# Nanobody design against a Shimia DUF1127 protein

The target was a DUF1127 domain-containing protein from unclassified Shimia, possibly a single domain of it.

Target sequence: MAYAANSAPVAAPKASGFSAFIANLAERLRQYRVYRETYNELSALSDRELNDLGLSRSMIRRLAIEASQDA

Starting nanobody, numbered sequentially along the chain: QVQLQESGGGTVQPGGSLKLSCSAAPEITSRIKFVGWFRQAPGQEREFVAGIQRYMGGTYYADSVKGRFTISRDNAMNAVYLQMNSVKAEDTAVYYCAALSGWRPIDDPSSADYWGQGTQVTVSS

Predicted structure:
């Protein structure tokens, strides 16, 4: 377990170590879901359908990564 | 509720320039994957003009405006701009901003999830 809340009154403007860990984990899981959804949606399209979106099949992985990182 | 708002329309002489802006409400900005401009002249169907992808920096233009119009955006897709140069009489139309939150054809009006109310552009001497 991360150290609990501060032992000093000096402002630690961040959440406690455990709360920050949980928030970080939740954010990583959200990003993974966005990546997987985007990748799967685009991968299911034909090359013609991708072209209608202005995309090529070679762009799907990078696009899914960018979508996952876009908060 | 207004989720997209166009501005910048007006009267311009042939060969002149005009810049349109489209701003998106904060509650939809994170869902937007593509923003496009469409236009509709009286008695005609709404037609695609230009668009910009949220990812990978892709820009797209109808053949009729390629080389004359430039689309751009801020980093967060809060605002999208259409710079219209060398305008012609046939550019006279109501210009609509449209946003797509899904992976659908970018030049099809039925693909858009959100529309602005439109801004009039009139090219006349």
């Amino acid at each position: 377990m991360a150290y609990a809340a501060n032992s000093a009154p000096v402002a630690a403007p961040k959440a406690s170590g455990f709360s920050a860990f949980i928030a970080n984990l939740a954010e990583r899981l959200r990003q993974y879901r966005v990546y997987r959804e985007t990748y799967n949606e685009l991968s299911a399209l034909s090359d013609r359908e991708l072209n209608d979106l202005g995309l090529s099949r070679s762009m799907i992985r990078r696009l899914a990564i960018e979508a996952s990182q876009d908060a | 509720q207004v989720q997209l708002q166009e501005s910048g329309g007006g009267t311009v002489q042939p060969g002149g320039s005009l810049k349109l802006s489209c701003s998106a409400a904060p509650e939809i900005t994170s869902r937007i994957k593509f923003v496009g401009w469409f236009r509709q002249a009286p008695g005609q169907e709404r037609e695609f003009v230009a668009g910009i992808q949220r990812y990978m920096g892709g820009t797209y233009y109808a053949d009729s405006v390629k080389g004359r119009f430039t689309i751009s955006r801020d980093n967060a897709m809060n605002a999208v701009y259409l710079q219209m140069n060398s305008v012609k009489a046939e550019d006279t139309a109501v210009y609509y901003c449209a946003a797509l939150s899904g992976w659908r054809p970018i030049d099809d009006p039925s693909s858009a999830d959100y529309w602005g109310q439109g801004t009039q552009v009139t090219v006349s001497s």

All structures and all gains or losses in binding were computed, and none was checked by experiment.

## 1. Tyr55→Arg/Ile106→Leu

The first candidate changed the binder's Tyr55 in CDR2 and Ile106 in CDR3. The starting design could not be placed reliably on the target, so neither residue had known partners. The result was a predicted loss. The candidate's placement was also uncertain, leaving no contacts to explain the result or separate the mutations.

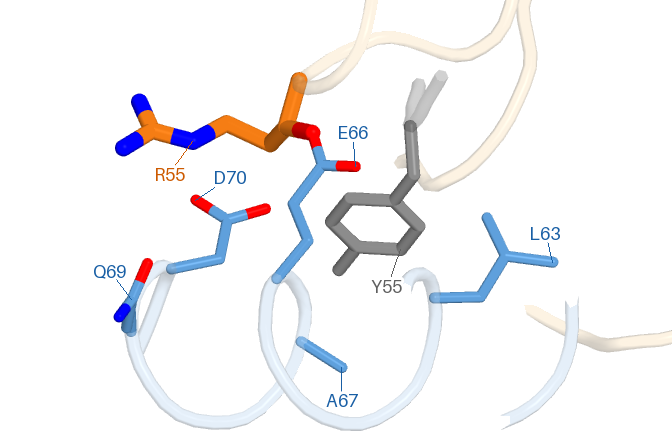
Tyr55→Arg beside target Leu63, Glu66, Ala67, Gln69 and Asp70, with the old side chain gray, the new one orange and target residues blue. These views use one predicted model apiece and draw its polar contacts as dashes; the discussion ignores those that don't recur across predictions.

## 2. Arg54→Val/Tyr60→Trp

These CDR2 mutations removed a positive charge and enlarged an aromatic ring, at positions whose contacts were undefined in the starting design. Together they gave a predicted loss. No dependable binding geometry emerged, and either mutation could have been responsible.

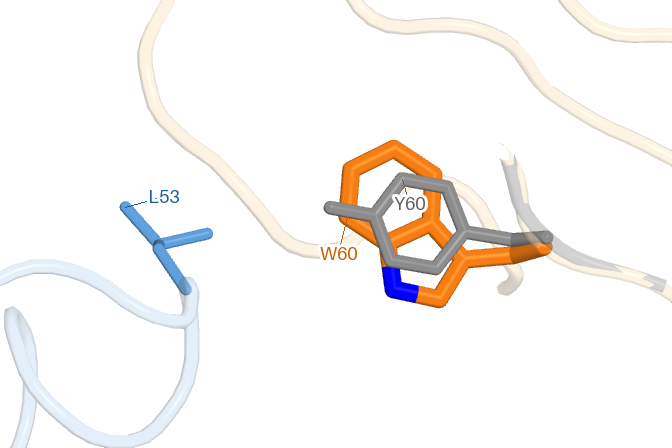
Tyr60→Trp near target Leu53, with the earlier binder superimposed on the candidate.

## 3. Tyr55→His

The binder's Tyr55, still without assigned partners, became a smaller, more polar aromatic residue. A predicted loss followed, and the starting design remained the incumbent. The complex was again too uncertain to interpret, although the single mutation suggested that not every ring could replace tyrosine.

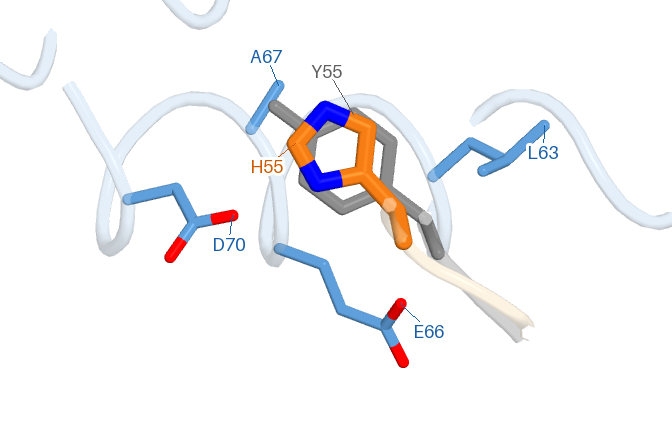
Tyr55→His with target Leu63, Glu66, Ala67 and Asp70.

## 4. Ser101→Thr

This mutation added a methyl group to Ser101 in CDR3, whose relation to the target was unresolved. It brought a predicted gain, and the candidate became the incumbent.

The complex could now be modelled with confidence, yet Thr101 made no lasting contact with the target. Its branched side chain may have restrained the loop, but the contacts did not establish a cause.

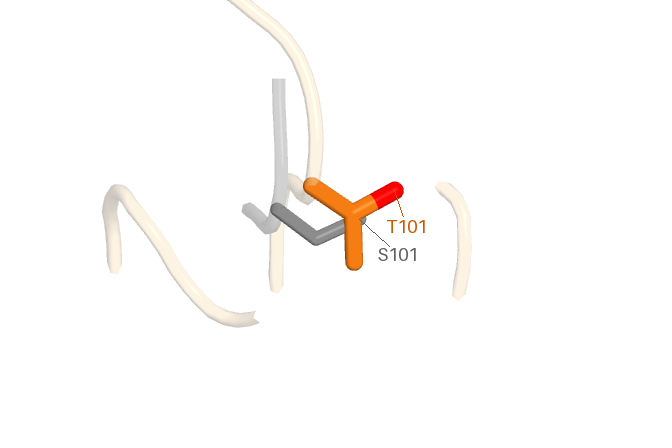
Ser101→Thr, with no target residue near enough to draw.

## 5. Arg104→Lys

Arg104 in CDR3 only grazed target Leu53, and lysine kept its positive charge on a slimmer side chain. The outcome was a predicted gain, so Lys104 was carried forward.

The lysine brushed target Asp52 and Leu53, while the binder's Trp103 lost its hydrogen bond to target Glu41. These changes offered no clear explanation for the gain.

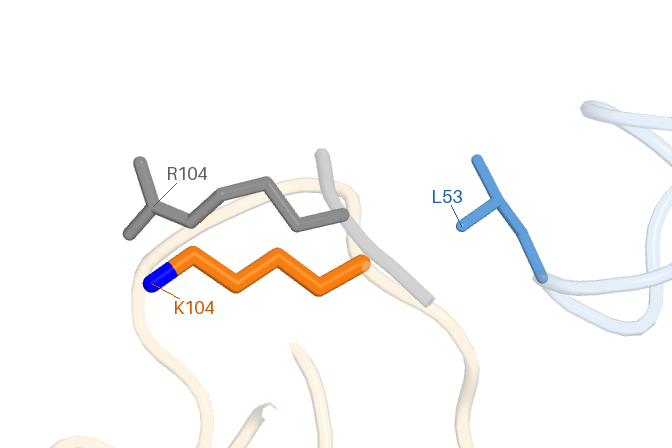
Arg104→Lys next to target Leu53.

## 6. Met56→Asn/Gly58→Leu

In CDR2, Met56 lay against target Met59, Arg62 and Leu63, and its backbone formed a hydrogen bond with target Glu66. The binder's Gly58 had no consistent partner. Replacing both produced a predicted gain and a new incumbent.

Asn56 retained only target Leu63, while Leu58 settled against target Gly54, where the absence of a side chain leaves the backbone accessible. The binder's Phe34 gained contact with target Leu53, and Trp103 recovered its hydrogen bond to target Glu41. The hydrogen bond from the binder's Tyr60 moved from the backbone of target Gly54 to that of Leu53. The binder's Gln53 lost its bond to that same Leu53 backbone, and its Tyr55 lost one to target Asp70.

A better fit around the target's Leu53 and Gly54 may have outweighed the lost contacts, but neither mutation could be credited alone.

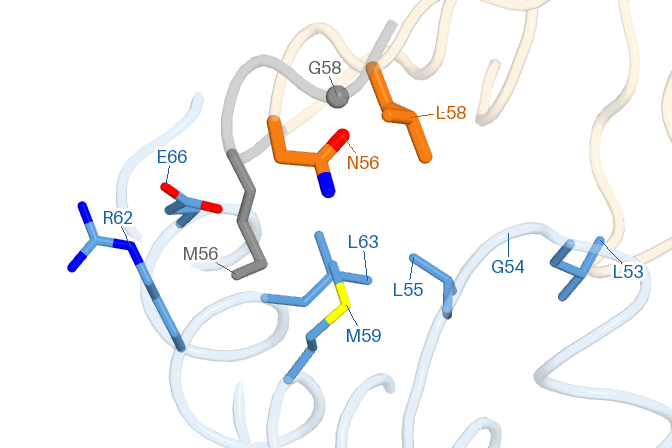
Met56→Asn/Gly58→Leu with target Leu53, Gly54, Leu55, Met59, Arg62, Leu63 and Glu66.

## 7. Phe34→Leu/Asn56→Leu

Phe34 in CDR1 rested on target Leu53, and Asn56 in CDR2 on target Leu63. Turning both into leucine led to a predicted loss.

The binder's Leu56 touched target Arg62 as well as Leu63, but Leu34 no longer held any contact. The smaller side chain may have failed to span the gap that the phenyl ring had filled, although the mutations were not tested separately.

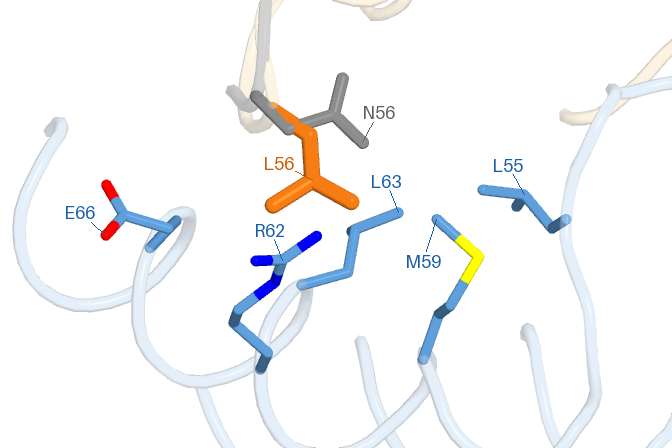
Asn56→Leu among target Leu55, Met59, Arg62, Leu63 and Glu66.

## 8. Tyr55→Leu/Asn56→Val

The binder's Tyr55 stretched across target Leu63, Glu66, Ala67 and Asp70, with Asn56 also touching Leu63. Making both aliphatic caused a large predicted loss.

Val56 still met target Leu63, but the binder's Leu55 kept only Glu66, Ala67 and Asp70, and Trp103 in CDR3 also lost Leu63. Poorer coverage of this hydrophobic target residue was a plausible cause, with each mutation's share unknown.

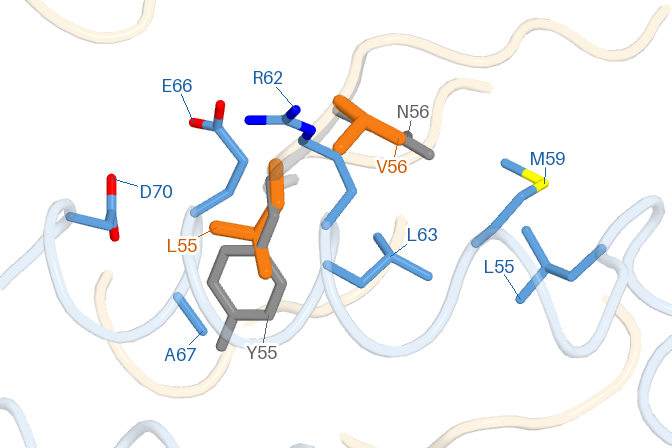
Tyr55→Leu/Asn56→Val with target Leu55, Met59, Arg62, Leu63, Glu66, Ala67 and Asp70.

## 9. Pro105→Ser

Pro105 in CDR3, in marginal contact with target Leu53, was exchanged for a small polar residue. The candidate showed a predicted loss.

Ser105 lightly touched target Asp52 and Leu53, so the contacts explained little. Serine is more flexible and less hydrophobic than proline, and either property might have mattered.

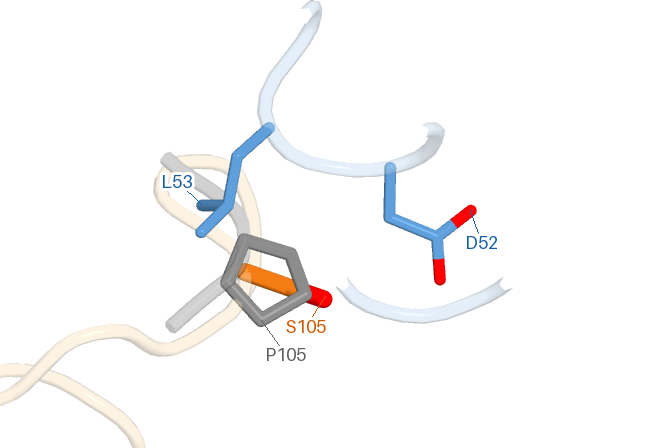
Pro105→Ser beside target Asp52 and Leu53.

## 10. Tyr55→Ile

This time isoleucine alone replaced the binder's Tyr55, which covered target Leu63, Glu66, Ala67 and Asp70. The predicted loss was large.

Ile55 preserved the contacts with target Leu63, Glu66 and Ala67 but did not reach Asp70. Hydrophobicity alone appeared insufficient. Considered alongside the arginine, histidine and leucine candidates, this suggested that tyrosine's combination of length and a broad, flat ring suited the target's helix and the residues just beyond it.

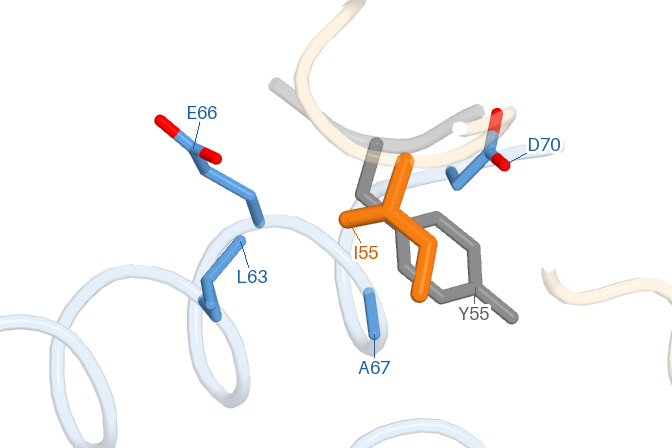
Tyr55→Ile against target Leu63, Glu66, Ala67 and Asp70.

## 11. Tyr55→Pro/Trp103→Met

The binder's Tyr55 lay along target Leu63, Glu66, Ala67 and Asp70. Trp103 in CDR3 nestled against target Glu41, Leu42, Leu53 and Leu63 and formed a hydrogen bond with Glu41. Mutating the pair resulted in a large predicted loss.

The candidate could no longer be positioned reliably. Methionine lacks both the wide ring and the NH donor of tryptophan, while proline is short and constrains the backbone. Either change could have undermined the interface.

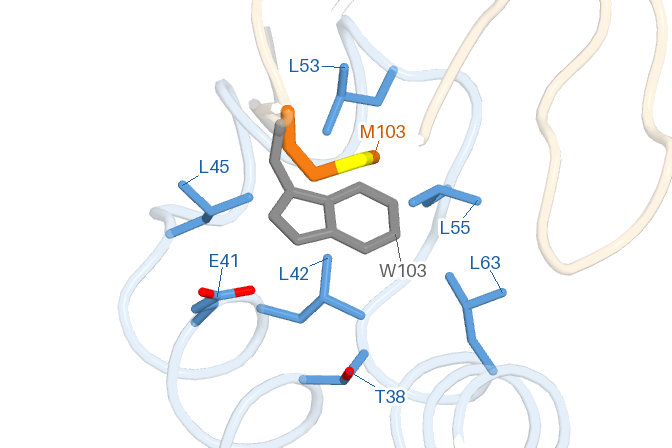
Trp103→Met superimposed on the incumbent's complex, with target Thr38, Glu41, Leu42, Leu45, Leu53, Leu55 and Leu63.

## 12. Arg31→Ser/Ser111→Asn

Neither Arg31 in CDR1 nor Ser111 in CDR3 touched the target persistently. Their replacement yielded a predicted gain, and both mutations entered the incumbent.

Ser31 and Asn111 likewise had no regular partners. An indirect effect on loop shape or overall charge was possible, but the contacts did not account for the gain or show which mutation mattered.

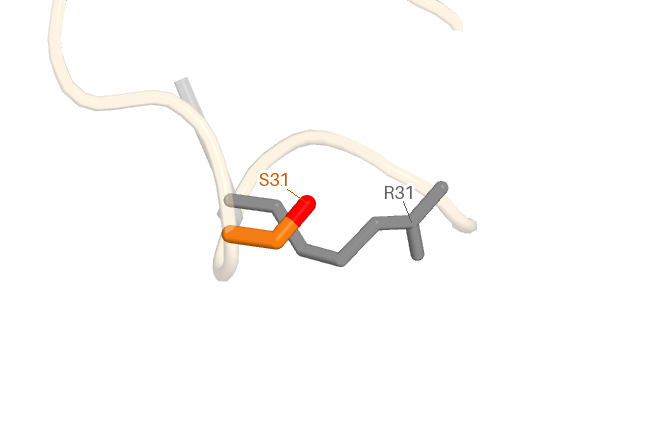
Arg31→Ser, with no target residue within drawing range.

## 13. Tyr60→Trp

Tyr60 in CDR2 leaned on target Leu53 and formed a hydrogen bond with its backbone. Tryptophan, introduced here without a second mutation, gave a predicted loss.

Trp60 only skimmed target Leu53 and lacked the hydrogen bond. A new salt bridge between the binder's Arg73 and target Asp70 did not compensate. The bulkier ring probably could not reproduce tyrosine's placement of both an aromatic surface and a hydroxyl group.

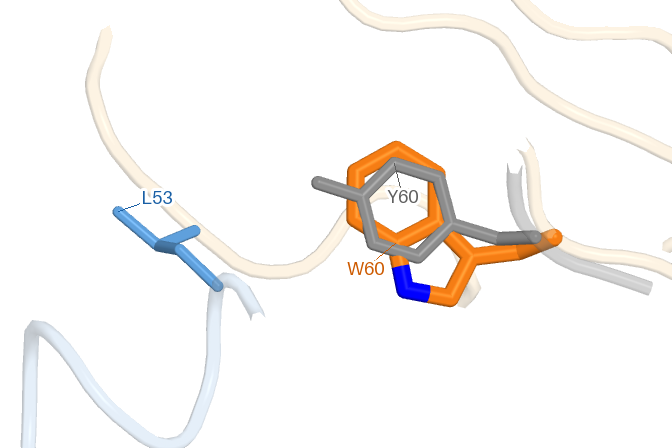
Tyr60→Trp alongside target Leu53.

## 14. Tyr60→Arg

The binder's Tyr60, which engaged both the surface and the backbone of target Leu53, was next replaced by a long, positively charged residue. This came out as a large predicted loss.

Arg60 formed a hydrogen bond with the backbone of target Asp52 but no longer lay against Leu53, and the binder's Tyr55 lost target Leu63. A backbone hydrogen bond was apparently not enough without the accompanying hydrophobic contact.

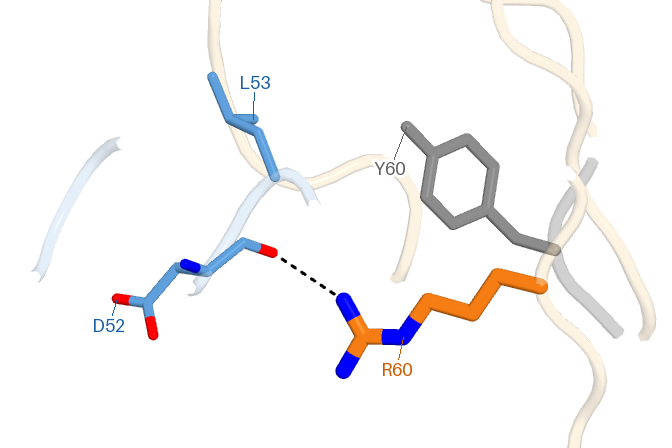
Tyr60→Arg near target Asp52 and Leu53.

## 15. Gln53→Lys/Tyr60→Glu

In CDR2, Gln53 just reached target Leu63, while Tyr60 had its ring contact and backbone hydrogen bond with target Leu53. Putting charged residues at both positions brought a large predicted loss.

No trustworthy model of the complex remained. Glu60 may have been repelled by target Asp52, and Lys53 would have carried a charge close to the hydrophobic target Leu63. Their effects could not be separated.

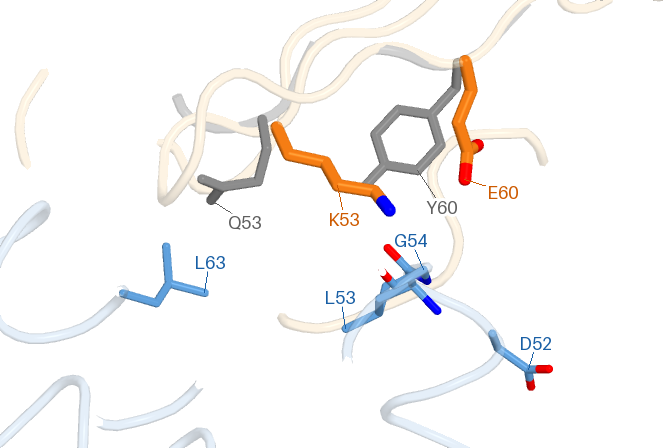
Gln53→Lys/Tyr60→Glu overlaid on the incumbent's complex, with target Asp52, Leu53, Gly54 and Leu63.

## 16. Gln53→Asp

The binder's Gln53, with its faint contact to target Leu63, became a shorter, negatively charged residue. A large predicted loss resulted.

The binder's placement again became uncertain, which so slight an original contact did not explain. Together with the lysine candidate, this suggested that the position tolerated charge poorly, perhaps because it was partly buried near the target's leucines.

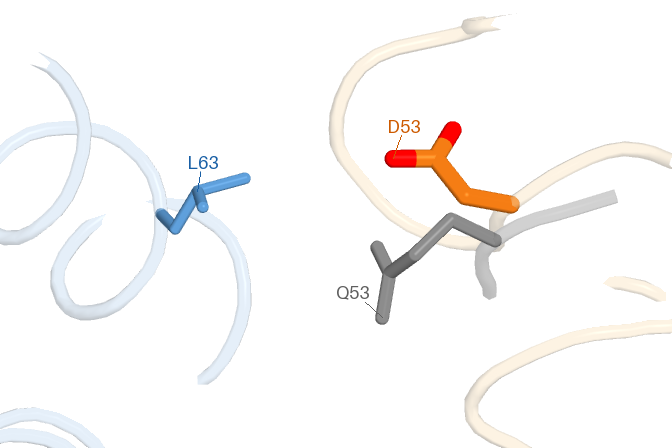
Gln53→Asp close to target Leu63.

## 17. Pro105→Val

Pro105 in CDR3 sat in loose contact with target Asp52 and Leu53. With valine in its place, predicted binding was essentially unchanged, and the incumbent was kept.

Val105 pressed against target Asp52, and the binder's Asn75 gained a hydrogen bond to target Asp70, without net benefit. Since serine had given a predicted loss, a compact nonpolar side chain seemed to matter more than the proline ring itself.

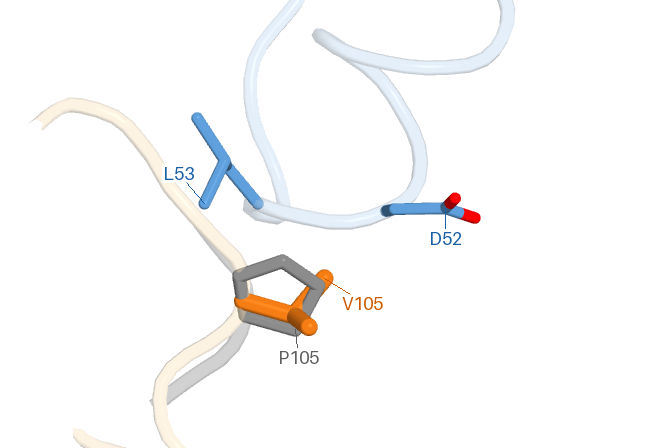
Pro105→Val with target Asp52 and Leu53.

## Final design and target preferences

Candidate 12 was the best overall, with a confidently modelled interface and a large predicted gain over the start. It carried Arg31→Ser/Met56→Asn/Gly58→Leu/Ser101→Thr/Arg104→Lys/Ser111→Asn.

Final sequence: QVQLQESGGGTVQPGGSLKLSCSAAPEITSSIKFVGWFRQAPGQEREFVAGIQRYNGLTYYADSVKGRFTISRDNAMNAVYLQMNSVKAEDTAVYYCAALTGWKPIDDPSNADYWGQGTQVTVSS

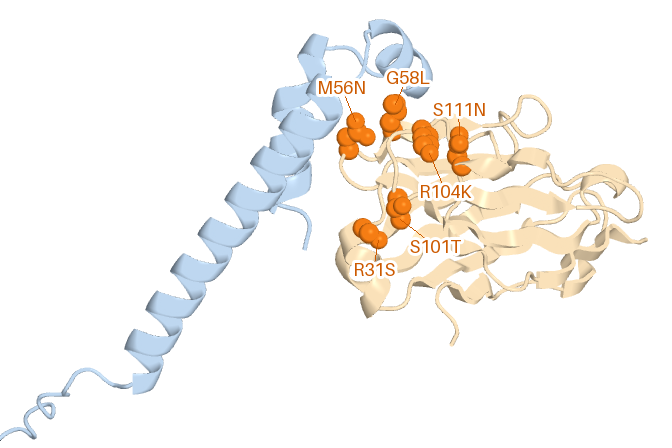
The whole final complex, with the target pale blue, the binder pale orange and side chains that differ from the start as orange spheres.

The predictions favored aromatic side chains around target Leu53 and Leu63. The binder's Trp103 touched both, along with target Leu42, and formed a hydrogen bond with Glu41. Its Tyr55 covered target Leu63, Glu66, Ala67 and Asp70, while Tyr60 paired ring contact with a backbone hydrogen bond at target Leu53, which Phe34 also touched. Evidence was strongest for the tyrosines, since Trp103 and Phe34 were changed only in double mutants.

Around this core, the binder's Arg54 formed a salt bridge with target Asp70, Asn56 met target Leu63, and Leu58 covered target Gly54. The models also favored a neutral glutamine at binder position 53, proline or valine at 105, and Thr101 and Lys104 despite their minimal contact. They argued against smaller or aliphatic replacements for the binder's Tyr55, tryptophan or charge at its position 60, charge at 53, and serine at 105.